Sequence changes in a minibinder against a ComFB family protein

The target was a late competence development ComFB family protein from Bacillota.

Target sequence: MYKLNNIMEQMVLRAIDEVADEQQFCNCPRCRLDIAALALNKLPPRYAVTSRGEAYSRTDCLELQKNLDIISVIFEAIKIVQRKPRHGG

Starting binder sequence: NEIEEEILREVRRRMDKEIESLSPEYAEEVKAILYEQAKKFYKALIEKGLSSSPSEAVLIIRILLKRIFRFIIKRLQ

Here is the predicted structure of the unmutated complex.
């Protein structure tokens, strides 16, 4: 069955984990989503229609310029969340 | 320039071991591909004003190169 997805969501979440491999910050479930929300609100959405099992990994290499923007926005979002983390509530 | 050279040197320092370990037969070719791409990433970062420090630029470039490297390794299999 077909679904309408904003593939930027998965791209951002994956990129947050990649930044965590290179730099220390809190990536607990709440902070991870707080970072993602800040980043997604600063990035254009990318809607695509997908079917089961398609396509999320295929965009990593093909849109290098957009991935530069994504990672840069994530670094800024980490700085914001890290100053006043909201884990636990 | 000197700042660019420092950033690219640090990127190589962080990447060389991984490349040599995971692609020993093609290490020099893979390095050539990745480090030419690193120069392009650095120029794009500077043009767009997307990095606040040299250490941040190193990390951004390294993340993008690791994505390309994983793609290359997958095709070698």
């Amino acid at each position: 069955m077909y679904k309408l997805n904003n593939i930027m969501e998965q791209m951002v979440l994956r990129a947050i984990d990649e930044v965590a491999d290179e730099q220390q910050f809190c990536n607990c479930p709440r902070c991870r989503l707080d970072i993602a929300a800040l980043a997604l609100n600063k990035l254009p959405p990318r809607y695509a229609v997908t079917s089961r099992g398609e396509a999320y990994s295929r965009t990593d290499c093909l849109e290098l310029q957009k991935n530069l923007d994504i990672i840069s926005v994530i670094f800024e979002a980490i700085k914001i969340v890290q100053r006043k983390p909201r884990h636990g509530g | 320039n000197e700042i660019e050279e420092e950033i690219l040197r640090e990127v190589r320092r962080r990447m060389d071991k991984e490349i040599e370990s995971l692609s020993p037969e093609y290490a020099e070719e893979v390095k050539a591909i990745l480090y030419e791409q690193a120069k392009k990433f650095y120029k794009a970062l500077i043009e767009k004003g997307l990095s606040s420090s040299p250490s941040e630029a190193v990390l951004i470039i390294r993340i993008l190169l690791k994505r390309i490297f994983r793609f290359i390794i997958k095709r070698l299999q």

Every structure and effect described here was predicted by computation, and none was measured.

Trial 1. L45P in binder helix 2 and K66L in helix 3 together scored far below the starting design, which was kept. L45 had rested against target L68, and K66 had formed a salt bridge with target E22. The variant could not be placed reliably on the target. Proline disrupts helical hydrogen bonding and leucine cannot pair with an acid, so either change could have contributed.

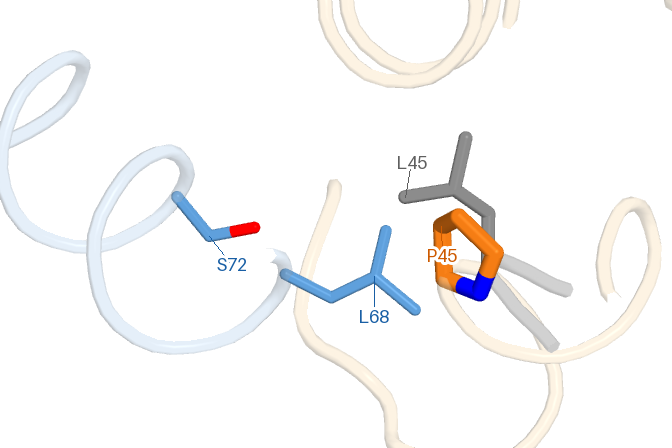
L45P is shown with target L68 and S72, with the old side chain in gray, the new one in orange and target residues in blue. These views use one predicted model apiece and draw its polar contacts as dashes; some don't hold up in repeat predictions, and the text doesn't count them.

Trial 2. The predicted effect of A44I, in helix 2, was positive, and the change was carried forward. Alanine had only grazed target L68, whereas isoleucine packed against both L68 and Q65. The larger nonpolar side chain probably filled space at this hydrophobic patch. The gain came despite binder L64 losing contact with target N67, and binder R67 and R70 approaching the similarly charged target R14.

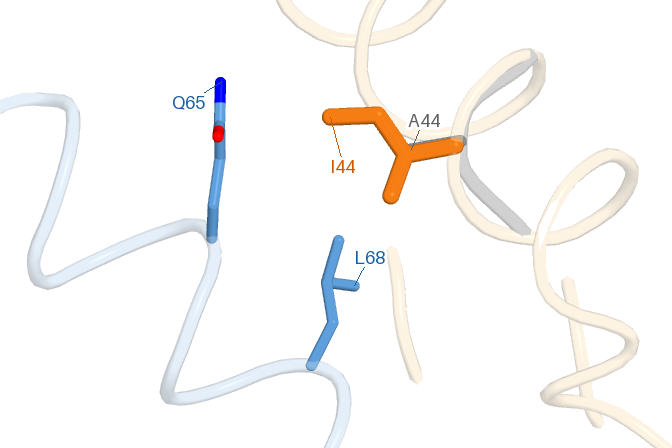
A44I is shown with target Q65 and L68.

Trial 3. With A27R, also in helix 2, the binder was predicted to bind more tightly, and this variant became the best design so far. Neither alanine nor arginine made a lasting contact with the target, so the contacts did not explain the improvement.

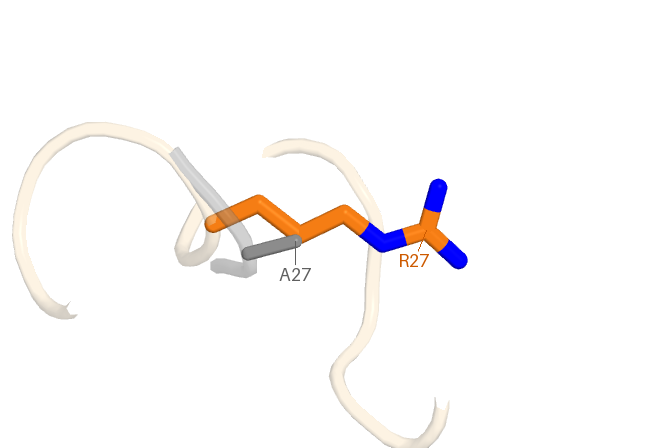
A27R is shown, with no target residue near enough to draw.

Trial 4. The helix 3 pair L64Y and F71E was computed to be unfavorable and was dropped. Binder Y64 retained the leucine's contacts with target L68 and I71, added target L64 and N67, and hydrogen bonded to the backbone of N67 and L68. Binder E71 touched target T59, where the phenylalanine had at this stage made no stable contact. Binder R67, however, lost its hydrogen bond to target N67. The added contacts did not yield a better interface, and the cost could not be assigned to either change.

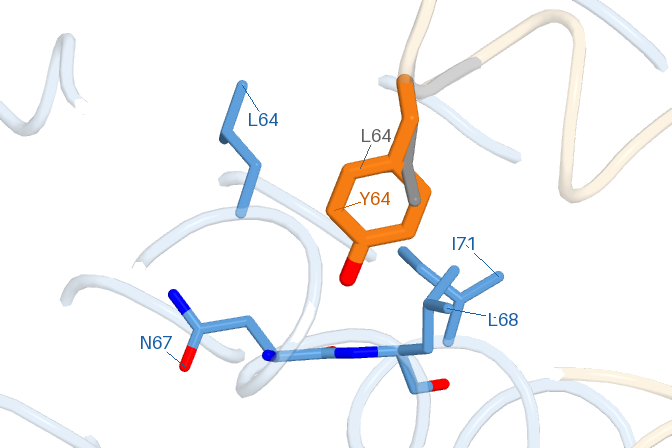
L64Y is shown with target L64, N67, L68 and I71.

Trial 5. E2G, at the start of helix 1, had no appreciable predicted effect and was not adopted. Neither residue engaged the target, and the end of a helix often tolerates a flexible glycine.

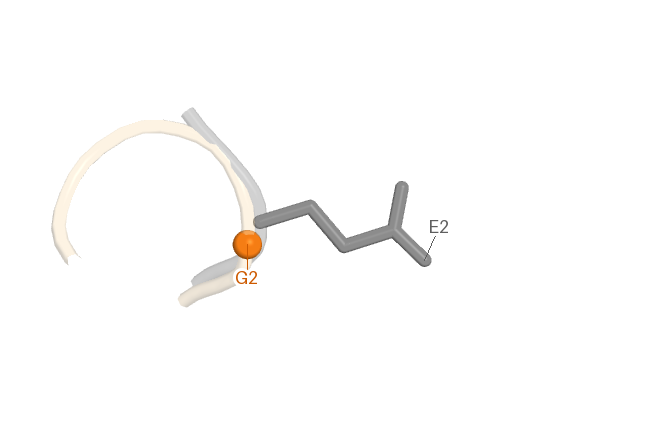
E2G is shown, with no target residue within drawing range.

Trial 6. F41A in helix 2, combined with L64Y in helix 3, scored above the best design so far, and both changes were retained. Binder F41 had covered target L64 and L68, while A41 reached only L68. Binder Y64 gave up the leucine's contact with target I71 but lay against target L64, N67 and L68. Nearby, binder I44 gained target L64, K48 gained target Q65 and I63 gained target F75. Binder L50 and I63 lost target D69 and E18, respectively, and binder R67 moved away from target R14. One reading was that removing the ring at 41 made room for a ring at 64 over the same patch. This would fit trial 4, where F41 was still present, although F71E complicated that comparison.

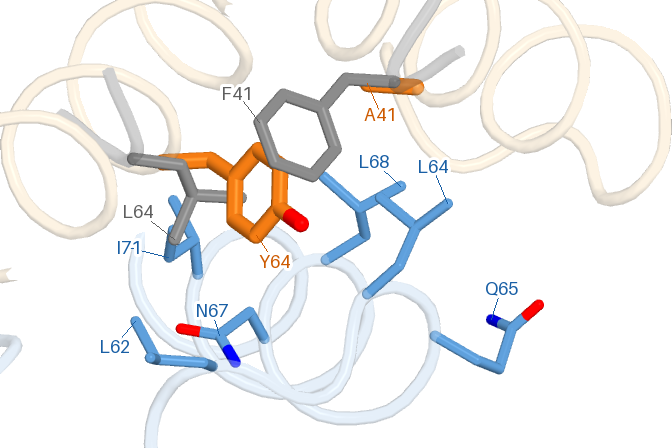
L64Y and F41A are shown with target L62, L64, Q65, N67, L68 and I71.

Trial 7. For F69A with F71E, both in helix 3, the predicted effect was negative, and neither was kept. Binder F71 had packed against target L62, but the glutamate found no stable partner. Binder R62 also stopped packing against target E22. Position 69 did not touch the target with either residue, so any cost there was presumably indirect, perhaps through the binder's own fold.

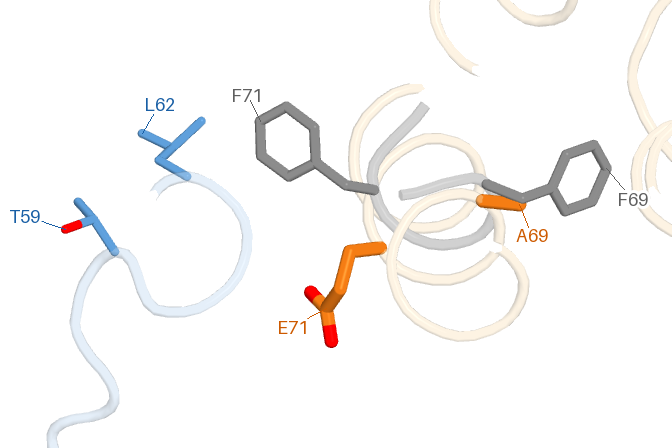
F71E and F69A are shown with target T59 and L62.

Trial 8. A41Y, in helix 2, was computed to be strongly unfavorable, and A41 stayed. The alanine had touched target L68, yet the much larger tyrosine made no consistent contact at all. Binder K48 lost target Q65, I60 lost target S72 and I63 lost target F75, while binder L50 and I63 regained target D69 and E18. Because phenylalanine had been accommodated at 41 when position 64 was leucine, the likely problem was crowding between two aromatic rings, possibly worsened by the new hydroxyl group.

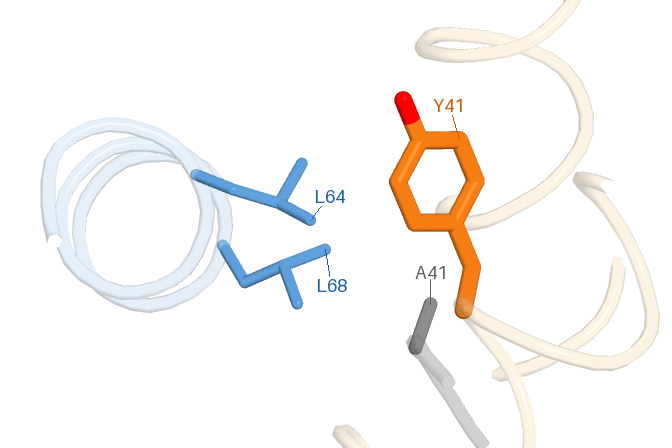
A41Y is shown with target L64 and L68.

Trial 9. F71E alone, in helix 3, scored about level with the best design so far and was not taken up. The glutamate kept the phenylalanine's contact with target L62 and also touched C61, presumably through its methylene groups. An aromatic ring therefore seemed dispensable here. The comparison suggested that the loss in trial 7 arose from F69A, alone or in combination with F71E.

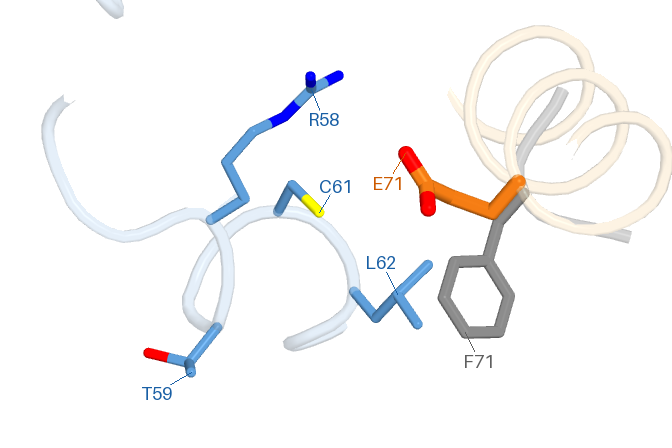
F71E is shown with target R58, T59, C61 and L62.

Trial 10. A variant carrying Q37T in helix 2 and R75A in helix 3 was predicted to bind more tightly and became the best design so far. Neither position held a contact with the target before or after. Elsewhere, binder Y64 began to pack against target L62 and hydrogen bond to its backbone, while packing on target E18 passed from binder R67 to I63. A small adjustment in how the binder sat may have accounted for the gain, but the two changes were not tested separately.

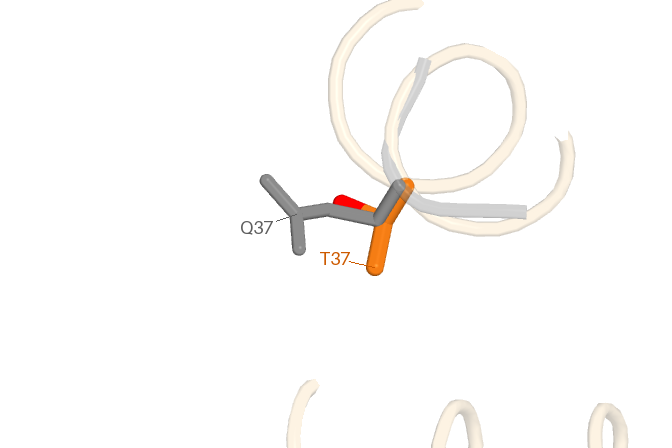
Q37T is shown, with no target residue close enough to include.

Trial 11. The predicted effect of I60W with I63V, in helix 3, was strongly negative, and both isoleucines were retained. Binder I60 had packed against target I71, S72 and F75, and I63 against target E18, V19, E22, I71 and F75. No dependable binding arrangement was found for the variant. Tryptophan may have been too bulky for this closely fitted surface, and valine may have left a gap, though their separate effects were unknown.

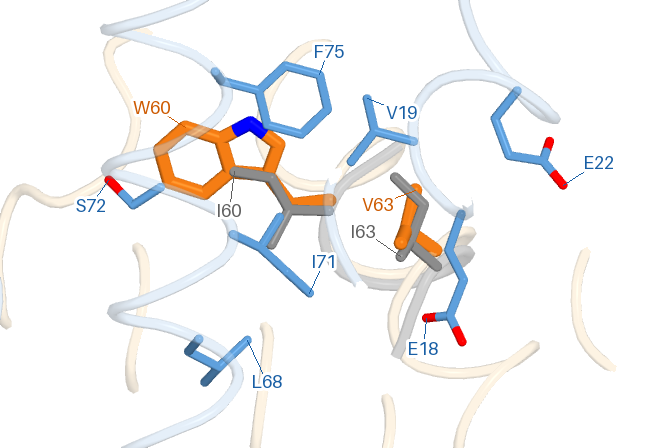
I63V and I60W are shown with target E18, V19, E22, L68, I71, S72 and F75.

Trial 12. K48P, at the end of helix 2, scored below the best design so far and was discarded. The lysine's salt bridge with target D69 disappeared, and proline made no replacement contact. Binder L50, in the adjoining loop, also lost its packing on target L68 and S72 and its backbone hydrogen bond to S72, although binder K40 gained target L64. Proline probably distorted the helix end and displaced the loop, so the cost could not be put down to the salt bridge alone.

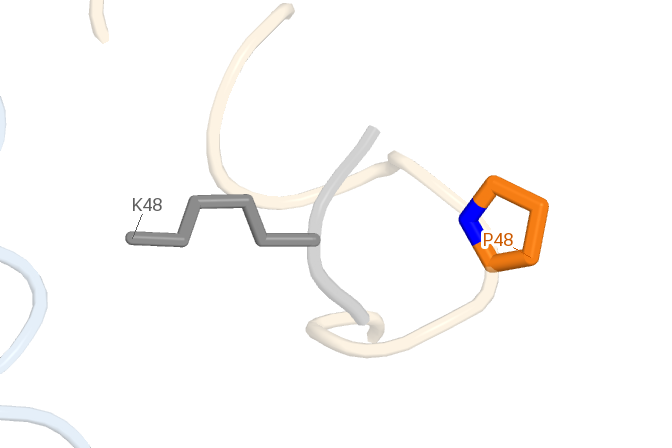
K48P is shown with the old binder overlaid on the new pose and no target residue near enough to draw.

Trial 13. Making K40M in helix 2 and R62A in helix 3 left predicted binding essentially unchanged, and the pair was not carried forward. Methionine, like lysine, only brushed target L64. R62A removed both packing and a salt bridge with target E22, but binder R14 formed a new salt bridge to that residue and binder K66 packed against it. These other basic residues appeared to compensate for the missing arginine.

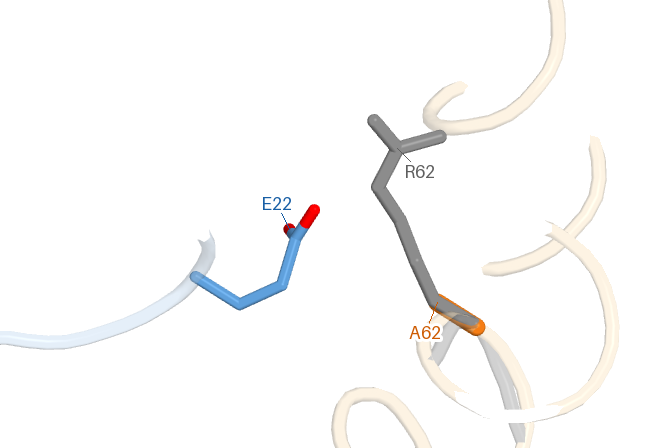
R62A is shown with target E22.

Trial 14. K48H in helix 2 with Y64F in helix 3 was computed to be neutral, so the best design so far stood. Histidine exchanged the salt bridge with target D69 for packing and a hydrogen bond with target Q65. Binder F64 could not hydrogen bond to the backbone of target L62, but it preserved the packing on target L62, L64, N67 and L68. Unless the two changes offset each other, the ring at 64 mattered more than its hydroxyl group.

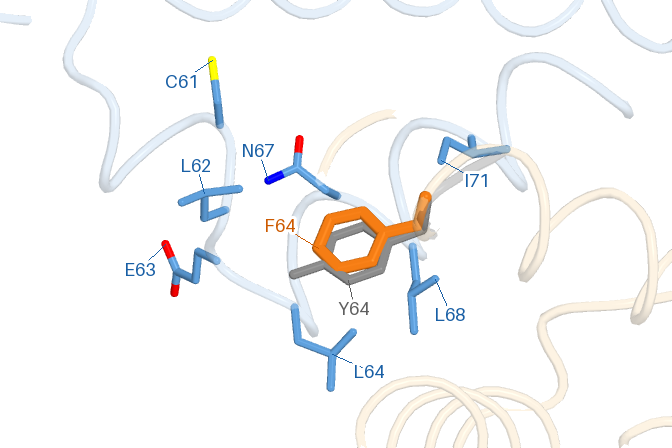
Y64F is shown with target C61, L62, E63, L64, N67, L68 and I71.

Trial 15. The combination of K48E in helix 2 and R70M in helix 3 scored much the same as the best design so far and was not kept. Binder E48 lost the salt bridge with target D69 and only skimmed target Q65. Binder M70 made no lasting contact, whereas the arginine had paired with target E18 and D21. These salt bridges seemed to add little, as is common for charge pairs exposed to water. Tolerance of glutamate at 48 also pointed to backbone distortion as the problem in trial 12.

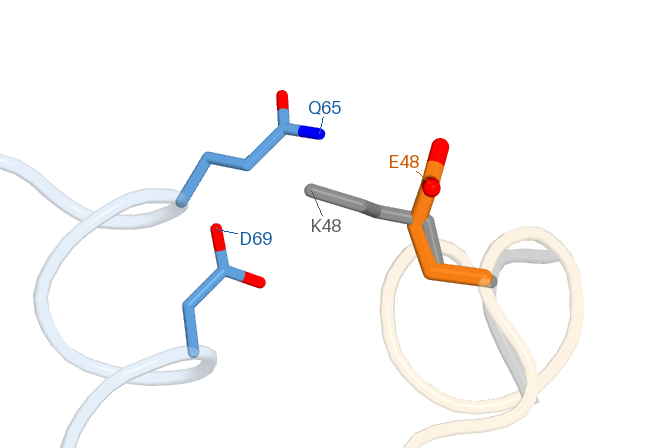
K48E is shown with target Q65 and D69.

Trial 16. L50E, in the loop between helices 2 and 3, was predicted to weaken binding and was set aside. The leucine had packed against target L68, D69 and S72, with a backbone hydrogen bond to S72. Glutamate kept only a marginal contact with S72. Binder L45 also lost target L68, and binder S52 lost its hydrogen bond to target K79. An acid was probably ill suited to a site beside hydrophobic L68 and acidic D69, and the neighboring contacts appeared to loosen with it.

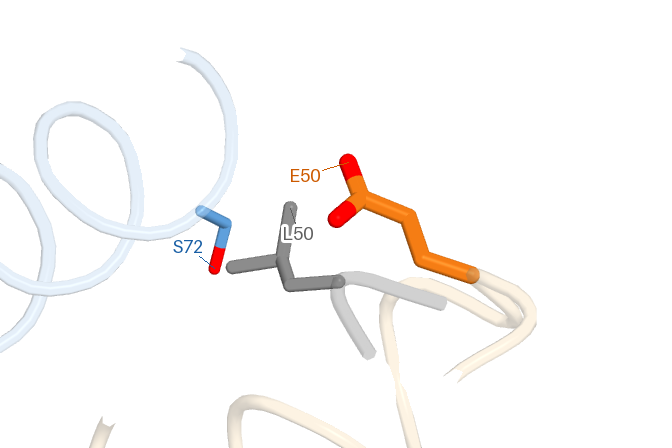
L50E is shown with target S72, with the old binder overlaid on the new pose.

Trial 17. Y64D with F71Q, in helix 3, scored far below the best design so far, and neither change was adopted. Binder D64 touched only target L68, losing the packing on target L62, L64 and N67 and the hydrogen bond to the L62 backbone. Binder Q71 kept target L62 but not R58 or C61, and binder R67 lost its packing and hydrogen bond with target C61. A short, charged side chain on a leucine-rich patch was the likelier cause, since position 71 had tolerated glutamate in trial 9, but Y64D was not tested alone.

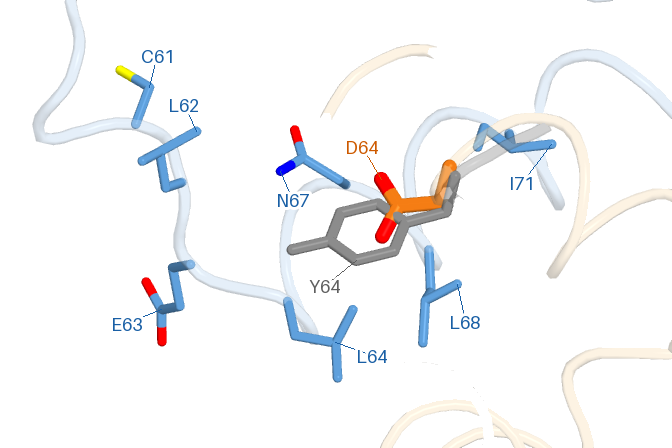
Y64D is shown with target C61, L62, E63, L64, N67, L68 and I71.

The best design overall came from trial 10 and carried A27R, Q37T, F41A, A44I, L64Y and R75A. It scored far above the starting design, and its interface was predicted with confidence.

Final binder sequence: NEIEEEILREVRRRMDKEIESLSPEYREEVKAILYETAKKAYKILIEKGLSSSPSEAVLIIRIYLKRIFRFIIKALQ

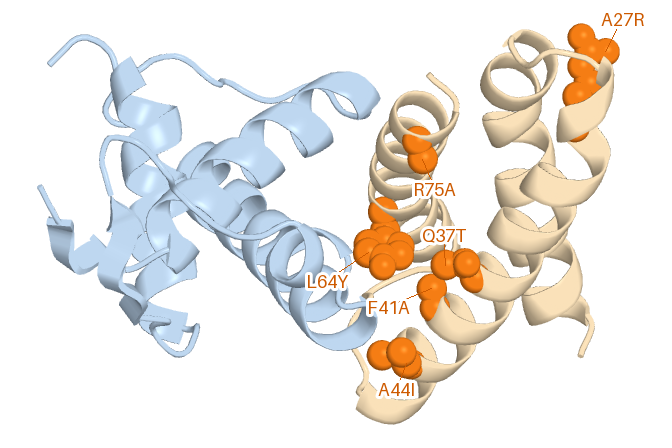
The final complex is shown with the target in pale blue, the binder in pale orange and side chains that differ from the start as orange spheres.

For this target, the predictions favored nonpolar coverage of two adjoining patches. Target L62, L64 and L68 were best served by an aromatic ring at binder position 64, either tyrosine or phenylalanine, with a small residue at 41 and isoleucine at 44. Binder L45 and L50 completed the packing around target L68, and L50 appeared to anchor the loop at target S72. The patch formed by target V19, I71 and F75 was covered by medium-sized aliphatic side chains at binder 59, 60 and 63, and resizing 60 and 63 together was strongly disfavored.

Around these patches, binder R62, K66, R67 and R70 faced the acidic target residues E18, D21 and E22, while binder K48 paired with target D69 and binder E56 with target K79. The predictions allowed more freedom here, tolerating replacements at 48, 62 and 70, as well as at 71. They argued against proline in the contacting part of helix 2, an acid at 50 and probably at 64, and a bulky ring at 41 alongside Y64. They also suggested keeping F69, although it did not touch the target.